Engineer: The target is a bacterial multi-ubiquitin domain-containing protein, or possibly one domain of it: MSGTAAVEAGAQTKTVEIIVNGRRRTVVKGELSFDEVVALAFDPVPAGDNVDFTITFRRGHGDKPEGTLRPGGTVKIKEGMIFDVTATDRS

The starting binder is a nanobody: EVQLVESGGGLVQTGGSLRLSCTASGSISSFYMMGWYRQVPGTQYELVAGIMFGGRTDYEDSVKGRFTISRDNAKNTLYLQMNSLKPEDTGMYYCAGARFTSDDPSWGQGTQVTVSS

A model of the two together, with the target as the first chain:
């Protein structure tokens, strides 16, 4: 399925393309929360009170180009930023 | 493939309201980002309102306070409530969404909104 060229190729939009667990994701420009990054990584998101997620990122903004995104936190995103998300079930 | 079909457009007077609907042929919960775009002929498409999987929304500045995006997973439908419409809101409105299983967004065919003075 292809979208219209006007949205993907030439539109001045508030979206950016990032990589989450090796897959391209188109998201609204700005910041992503911990929960949003988890939701971009899994389909479906692993359910359960004892599931923990770990998020690391690369190719971020120059001040913190690499790091860890913690629960309750946000990170400013940019084109081509890479996230690795791991789920651990402690139940 | 998931198809998106818009409805609810039409002719309305300044100050009026319209509610656009976008129905998906598959589960709407498979979209991690959905949005409404509009185009006035001769201009670029602009994101009017977007909604992320977790519920975070974003709006173009000119529609904040007047438009509300929402979704109903049980009905597989994305909505745009448009209140206090102005002639400058006139344009073709498209529903679009990005799915976990596809690198390219899905697009509807568009529904025309015309606001008369």
């Amino acid at each position: 399925m292809s979208g219209t060229a006007a949205v993907e190729a030439g539109a001045q939009t508030k979206t950016v393309e990032i990589i989450v667990n090796g897959r391209r994701r188109t998201v609204v420009k700005g910041e992503l929360s911990f929960d949003e990054v988890v939701a971009l990584a899994f389909d479906p998101v692993p359910a359960g009170d004892n599931v923990d997620f770990t998020i690391t990122f690369r190719r971020g903004h120059g001040d913190k180009p690499e790091g860890t995104l913690r629960p309750g936190g946000t990170v400013k995103i940019k084109e081509g930023m890479i996230f690795d998300v791991t789920a651990t079930d402690r139940s | 493939e998931v198809q998106l079909v818009e409805s609810g457009g039409g002719l309305v007077q300044t100050g009026g309201s319209l509610r656009l609907s976008c129905t998906a042929s598959g589960s709407i919960s498979s979209f991690y980002m959905m949005g409404w775009y509009r185009q006035v002929p001769g201009t670029q498409y602009e994101l009017v309102a977007g909604i992320m999987f977790g519920g975070r929304t974003d709006y173009e500045d000119s529609v904040k306070g007047r438009f509300t995006i929402s979704r109903d997973n049980a009905k597989n439908t994305l909505y745009l409530q448009m209140n206090s419409l102005k002639p400058e809101d006139t344009g073709m409105y498209y529903c679009a969404g990005a799915r976990f299983t596809s690198d390219d967004p899905s697009w509807g065919q568009g529904t025309q909104v015309t606001v008369s003075s």

What is the site like?

Analyst: It centres on the target's strand from Arg23 to Val28, the adjoining Lys29, and a helix bearing Glu36, Ala39 and Leu40. All structures and binding outcomes here are computed, not measured. Numbering runs sequentially along each chain, without an antibody scheme. Mutations are always in the binder, whose starting placement on the target is uncertain.

Engineer: Take Tyr32 to Trp, in CDR1. Is binding increased, decreased or unchanged?

Analyst: Decreased, by prediction. Trp is bulkier and lacks the hydroxyl, but neither version docks reliably, so contacts cannot explain it.

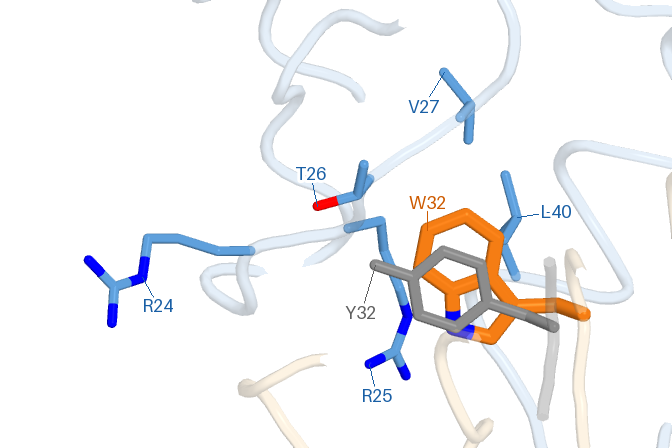
Tyr32 to Trp with target Arg25, Thr26 and Leu40, showing the old side chain in gray, the new in orange and the target in blue. Throughout, dashed lines are the polar contacts of just the one model drawn; the text follows the consensus of the predictions, so the two can differ.

Engineer: Say we make Tyr32 to Arg and, in CDR3, Phe100 to Met. Gain, loss or no real change?

Analyst: A predicted loss. Both aromatic rings give way to flexible chains, and the blame cannot be divided.

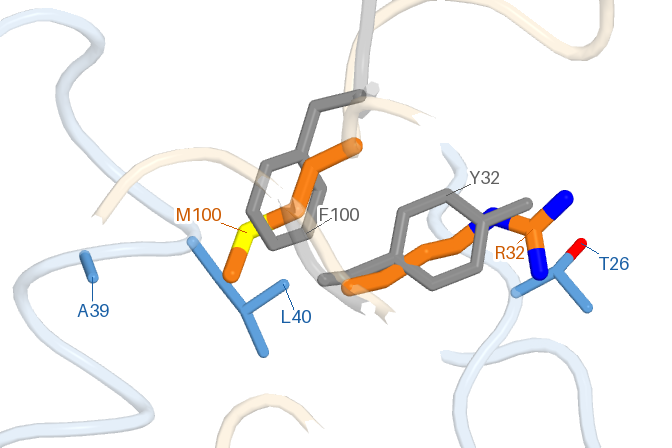
Tyr32 to Arg and Phe100 to Met, old binder overlaid on the new pose, with target Thr26, Ala39 and Leu40.

Engineer: Would Ser102 to Thr, in CDR3, bind less well than the best design so far?

Analyst: No, comparable binding is expected. The added methyl leaves docking unresolved, and Ser stays.

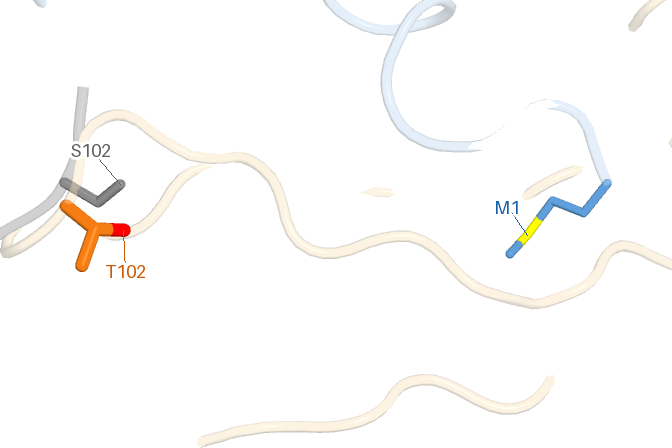
Ser102 to Thr with target Met1.

Engineer: How would you classify Met33 to Thr, in CDR1?

Analyst: Predicted binding decreases. A shorter, polar side chain may offer less hydrophobic surface, though no dependable contacts show this.

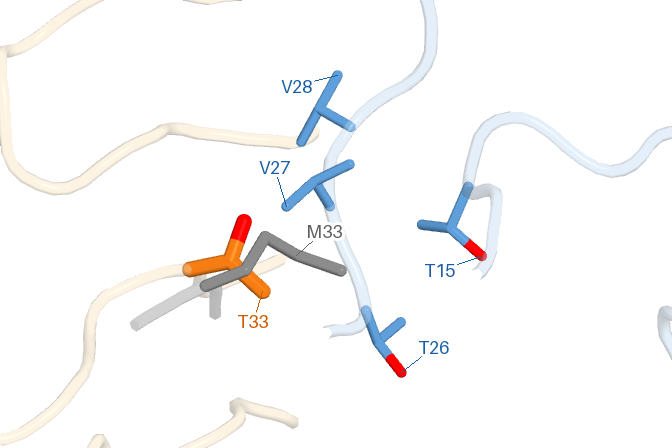
Met33 to Thr with target Thr26, Val27 and Val28.

Engineer: Suppose we introduce Asp58 to Lys, in CDR2. Gain or loss?

Analyst: No real change is predicted, despite the reversed charge. Placement remains uncertain, and Asp stays.

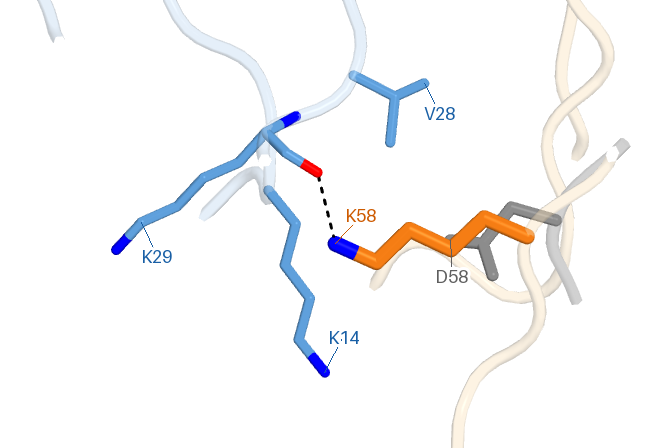
Asp58 to Lys with target Lys14, Val28 and Lys29.

Engineer: Would you expect weaker binding from Met52 to Val and Tyr59 to Asp in CDR2, plus Asp103 to Gln in CDR3?

Analyst: Yes, weaker binding is expected. Size and charge change together, with no trustworthy interface to point to a cause.

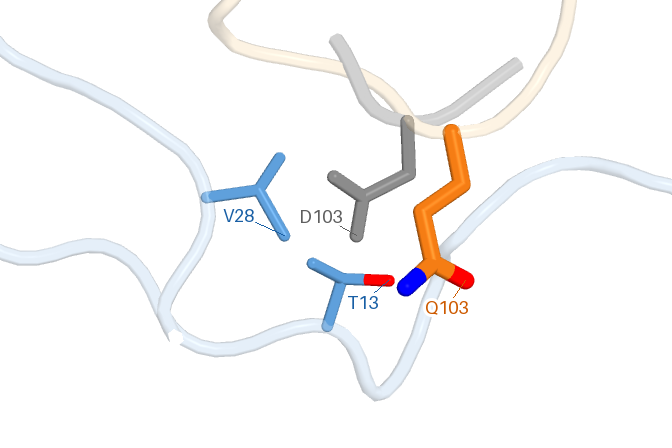
Asp103 to Gln, old binder overlaid on the new pose, with target Thr13 and Val28.

Engineer: Does Asp58 to Val increase binding, decrease it or leave it unchanged?

Analyst: About unchanged in the prediction, so Asp remains. While docking is unsettled, this position seems indifferent to charge.

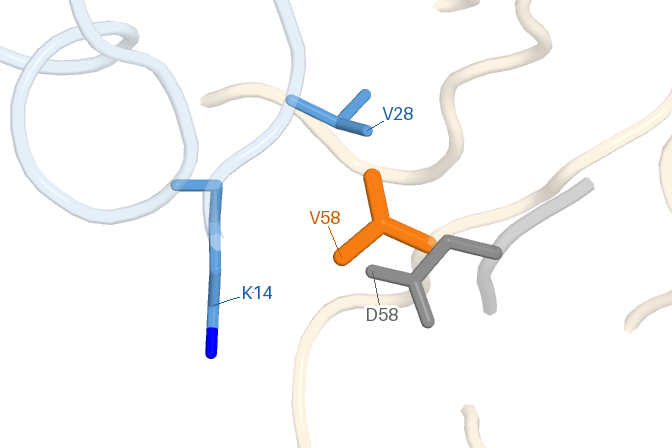
Asp58 to Val with target Lys14 and Val28.

Engineer: Say we pair Tyr59 to Trp with Ser102 to Arg. Gain or loss?

Analyst: A computed loss. Both add bulk, but their roles cannot be read from so doubtful a complex.

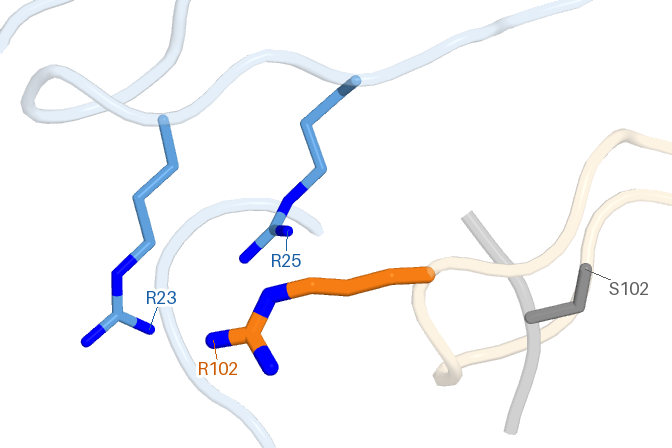
Ser102 to Arg, old binder overlaid on the new pose, with target Arg23 and Arg25.

Engineer: Would Tyr32 to Leu, Met33 to Phe and CDR2's Phe53 to Trp together weaken binding?

Analyst: Yes, that is the prediction. Reshaping these hydrophobic side chains brings no settled placement, and no single mutation can be blamed.

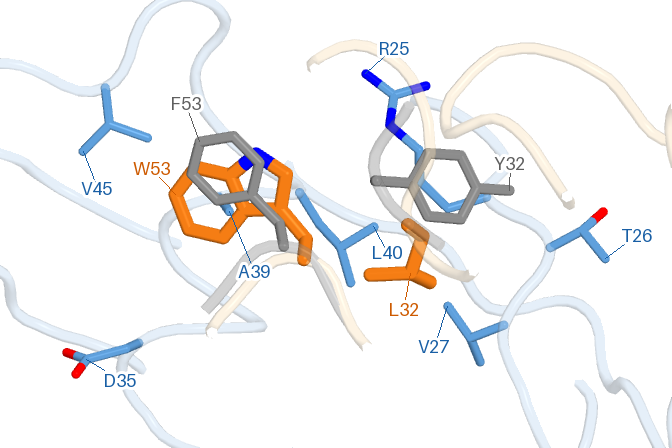
Tyr32 to Leu and Phe53 to Trp with target Arg25, Thr26, Ala39 and Leu40.

Engineer: Classify Tyr32 to Gln.

Analyst: Modelled binding decreases. Gln can hydrogen-bond but has no ring, which may matter, though contacts remain unclear.

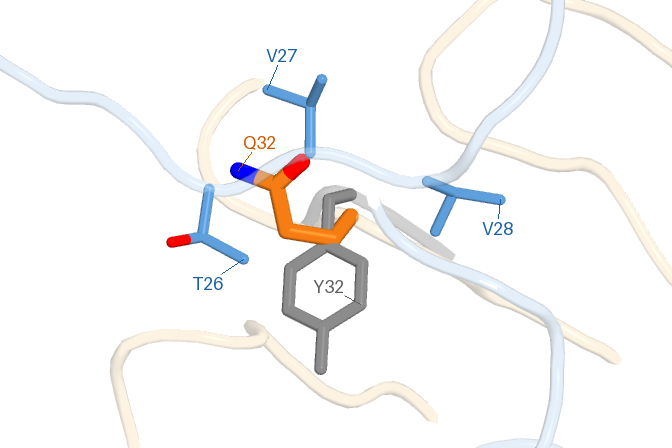
Tyr32 to Gln, old binder overlaid on the new pose, with target Thr26, Val27 and Val28.

Engineer: Suppose we put Asp104 to Leu into CDR3. Gain or loss?

Analyst: A predicted loss. A charge becomes a greasy side chain, with no reliable contact to explain the result.

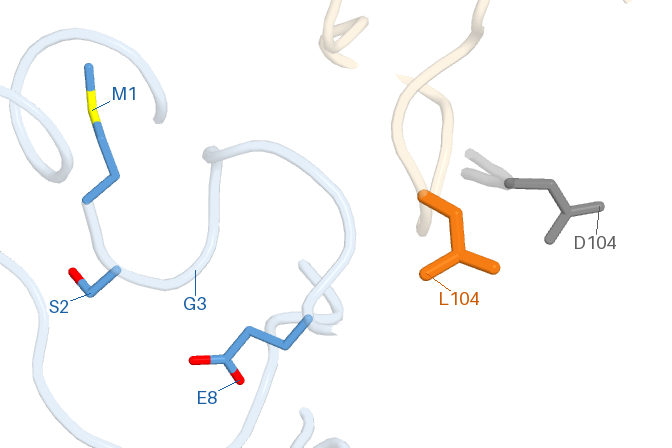
Asp104 to Leu with target Met1, Ser2, Gly3 and Glu8.

Engineer: Would Tyr32 to His bind less well?

Analyst: No, similar binding is expected. Docking is still uncertain, but a modest, polar ring may stand in for Tyr better than Trp or Gln does. The start remains the best design so far.

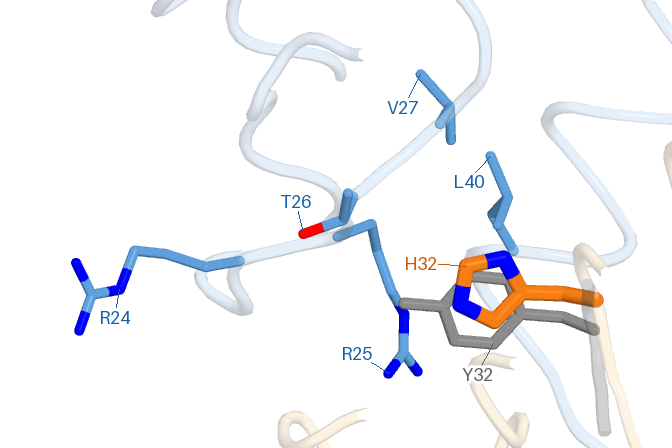
Tyr32 to His with target Arg25, Thr26 and Leu40.

Engineer: And Phe53 to Val: increased, decreased or unchanged?

Analyst: Greatly increased, by prediction. The binder now takes up a credible position, with Val53 against Ala39 on the target's helix. The larger Phe may have obstructed that approach, although its own contacts are unknown. This becomes the best design so far.

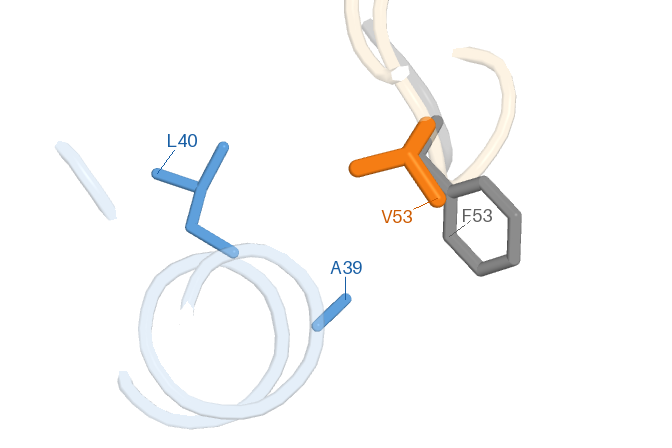
Phe53 to Val with target Ala39 and Leu40.

Engineer: Say we add Asp58 to Tyr and Phe100 to Tyr. Gain, loss or no real change?

Analyst: A predicted gain, and both are carried forward. Position 58 rests against target Val28 either way. Tyr100 retains Phe's backbone hydrogen bond to target Arg25 and its packing with Leu40 and Asp43. It also touches Ala39 and hydrogen-bonds to that residue's backbone, presumably through the new hydroxyl. Elsewhere, binder Glu60 gains a salt bridge with target Lys14. The hydroxyl is a plausible contributor, but neither mutation is isolated.

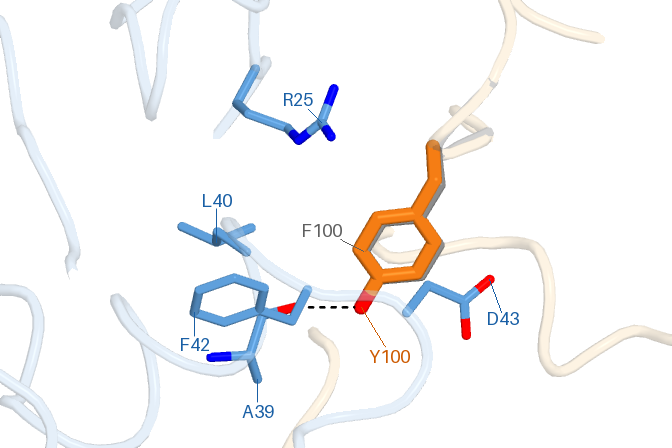
Phe100 to Tyr with target Arg25, Ala39, Leu40 and Asp43.

Engineer: Would Tyr58 to Asp, Tyr59 to His and CDR3's Ala98 to Glu bind less well than the best design so far?

Analyst: No, better binding is expected, and all three are kept. The restored Asp58 still meets target Val28 and adds a salt bridge with Lys29. Glu98 reaches target Thr26, where Ala had no lasting contact. Position 59 stays off the target before and after.

Nearby, binder Leu47 gains contact with target Lys14, Met52 meets Val28, and Arg56 hydrogen-bonds to Val28's backbone. Binder Met33, Val53 and Asp103 lose their packing with target Val27, Ala39 and Arg24, respectively. Charge pairing and longer reach may both help, but the credit belongs to the set.

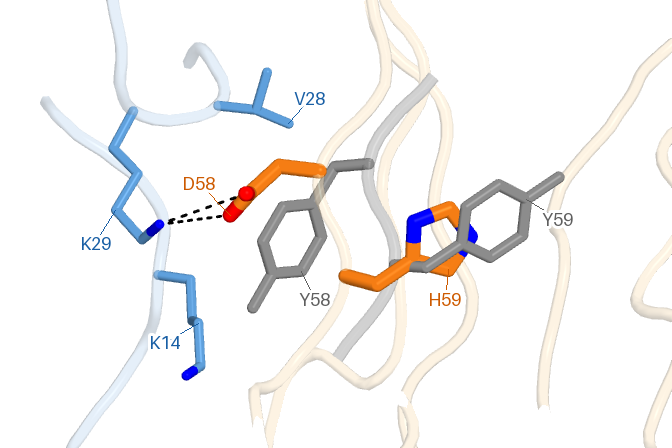
Tyr58 to Asp and Tyr59 to His with target Lys14, Val28 and Lys29.

Engineer: Classify Glu98 to Asp together with Tyr100 to Phe.

Analyst: Predicted binding decreases sharply. Asp98 keeps the charge but only grazes target Thr26. Phe100 loses its hold on target Ala39 and the backbone hydrogen bond to Arg23. The binder shifts: Val53 regains Ala39, while Met52 leaves target Val28 and Glu36, and Arg56 loses its bond to Val28. Lost reach, the missing hydroxyl or both could be responsible.

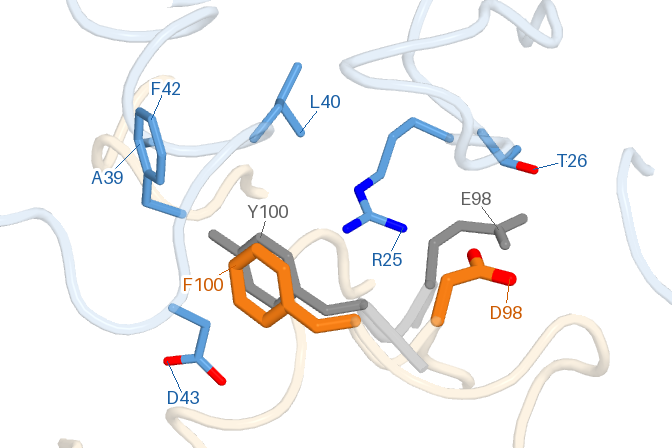
Glu98 to Asp and Tyr100 to Phe with target Arg25, Thr26, Ala39 and Leu40.

Engineer: Suppose we combine Glu98 to Ala with Tyr100 to Phe. Gain or loss?

Analyst: A large predicted loss. Ala98 hardly reaches target Thr26. Phe100 keeps its backbone bonds to target Arg23 and Arg25 but lets go of Ala39, and binder Met52, Val53 and Arg56 change as before. Losing the Arg23 bond is therefore not needed for a steep drop. Both candidates shorten residue 98 and remove the hydroxyl, so those effects remain entangled.

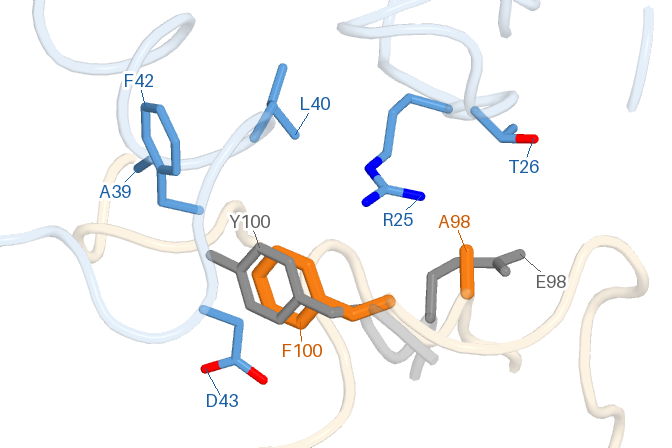
Glu98 to Ala and Tyr100 to Phe with target Arg25, Thr26, Ala39 and Leu40.

Engineer: Would you anticipate weaker binding from Tyr32 to His, CDR2's Arg56 to Ser and Asp103 to Asn?

Analyst: Yes, far weaker binding is predicted, and the placement becomes uncertain again. In the best design so far, Tyr32 lies against target Arg25, Thr26 and Leu40 and hydrogen-bonds to Thr26's backbone. Arg56 bonds to the backbone of target Val28, Lys29 and Glu31 and forms a salt bridge with Glu36. Asp103 only brushes target Arg24.

Short, neutral Ser could hardly replace Arg's network, making it a likely cause. Yet His32 was tolerated only in a binder without a settled position, so it may contribute too.

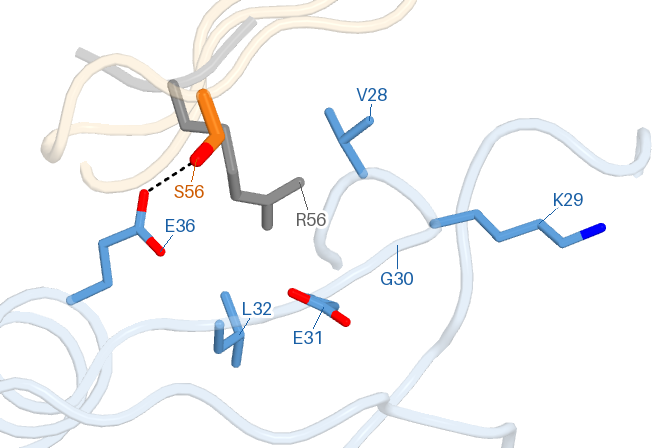
Arg56 to Ser with target Val28, Lys29, Glu31 and Glu36.

Engineer: Which design comes out best overall?

Analyst: The one carrying Phe53 to Val, Tyr59 to His, Ala98 to Glu and Phe100 to Tyr. It is predicted to bind far better than the start, with moderate confidence in its interface.

Its sequence is: EVQLVESGGGLVQTGGSLRLSCTASGSISSFYMMGWYRQVPGTQYELVAGIMVGGRTDHEDSVKGRFTISRDNAKNTLYLQMNSLKPEDTGMYYCAGERYTSDDPSWGQGTQVTVSS

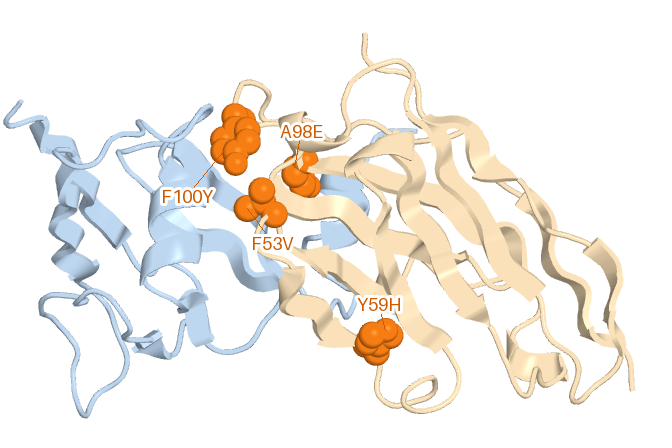
The final complex, with the target pale blue, the binder pale orange and side chains differing from the start as orange spheres.

Engineer: What does this target want from a binder?

Analyst: The predictions favor Tyr at binder positions 32 and 100, bridging the target's strand and helix with rings and hydrogen bonds. They favor compact Val at 53, perhaps for clearance, since its Ala39 contact is absent from the best design. Met33 and Met52 supply hydrophobic cover around target Val28, and Glu98 has the length to reach Thr26.

Charges appear best placed as Arg56 facing target Glu36 and Asp58 facing Lys29, although binder Lys64 sits near that same positive charge. At the edge, the binder's framework residues Gln44 and Tyr45 meet target Ala11 and Ala6, while Leu47 and Glu60 meet Lys14.

The predictions argue against Phe at 53, Trp or Gln at 32, Thr at 33 and Leu at 104, all judged in an uncertain complex. In the docked design, they most strongly disfavor shortening Glu98 while removing Tyr100's hydroxyl, and replacing Arg56 together with Tyr32 and Asp103.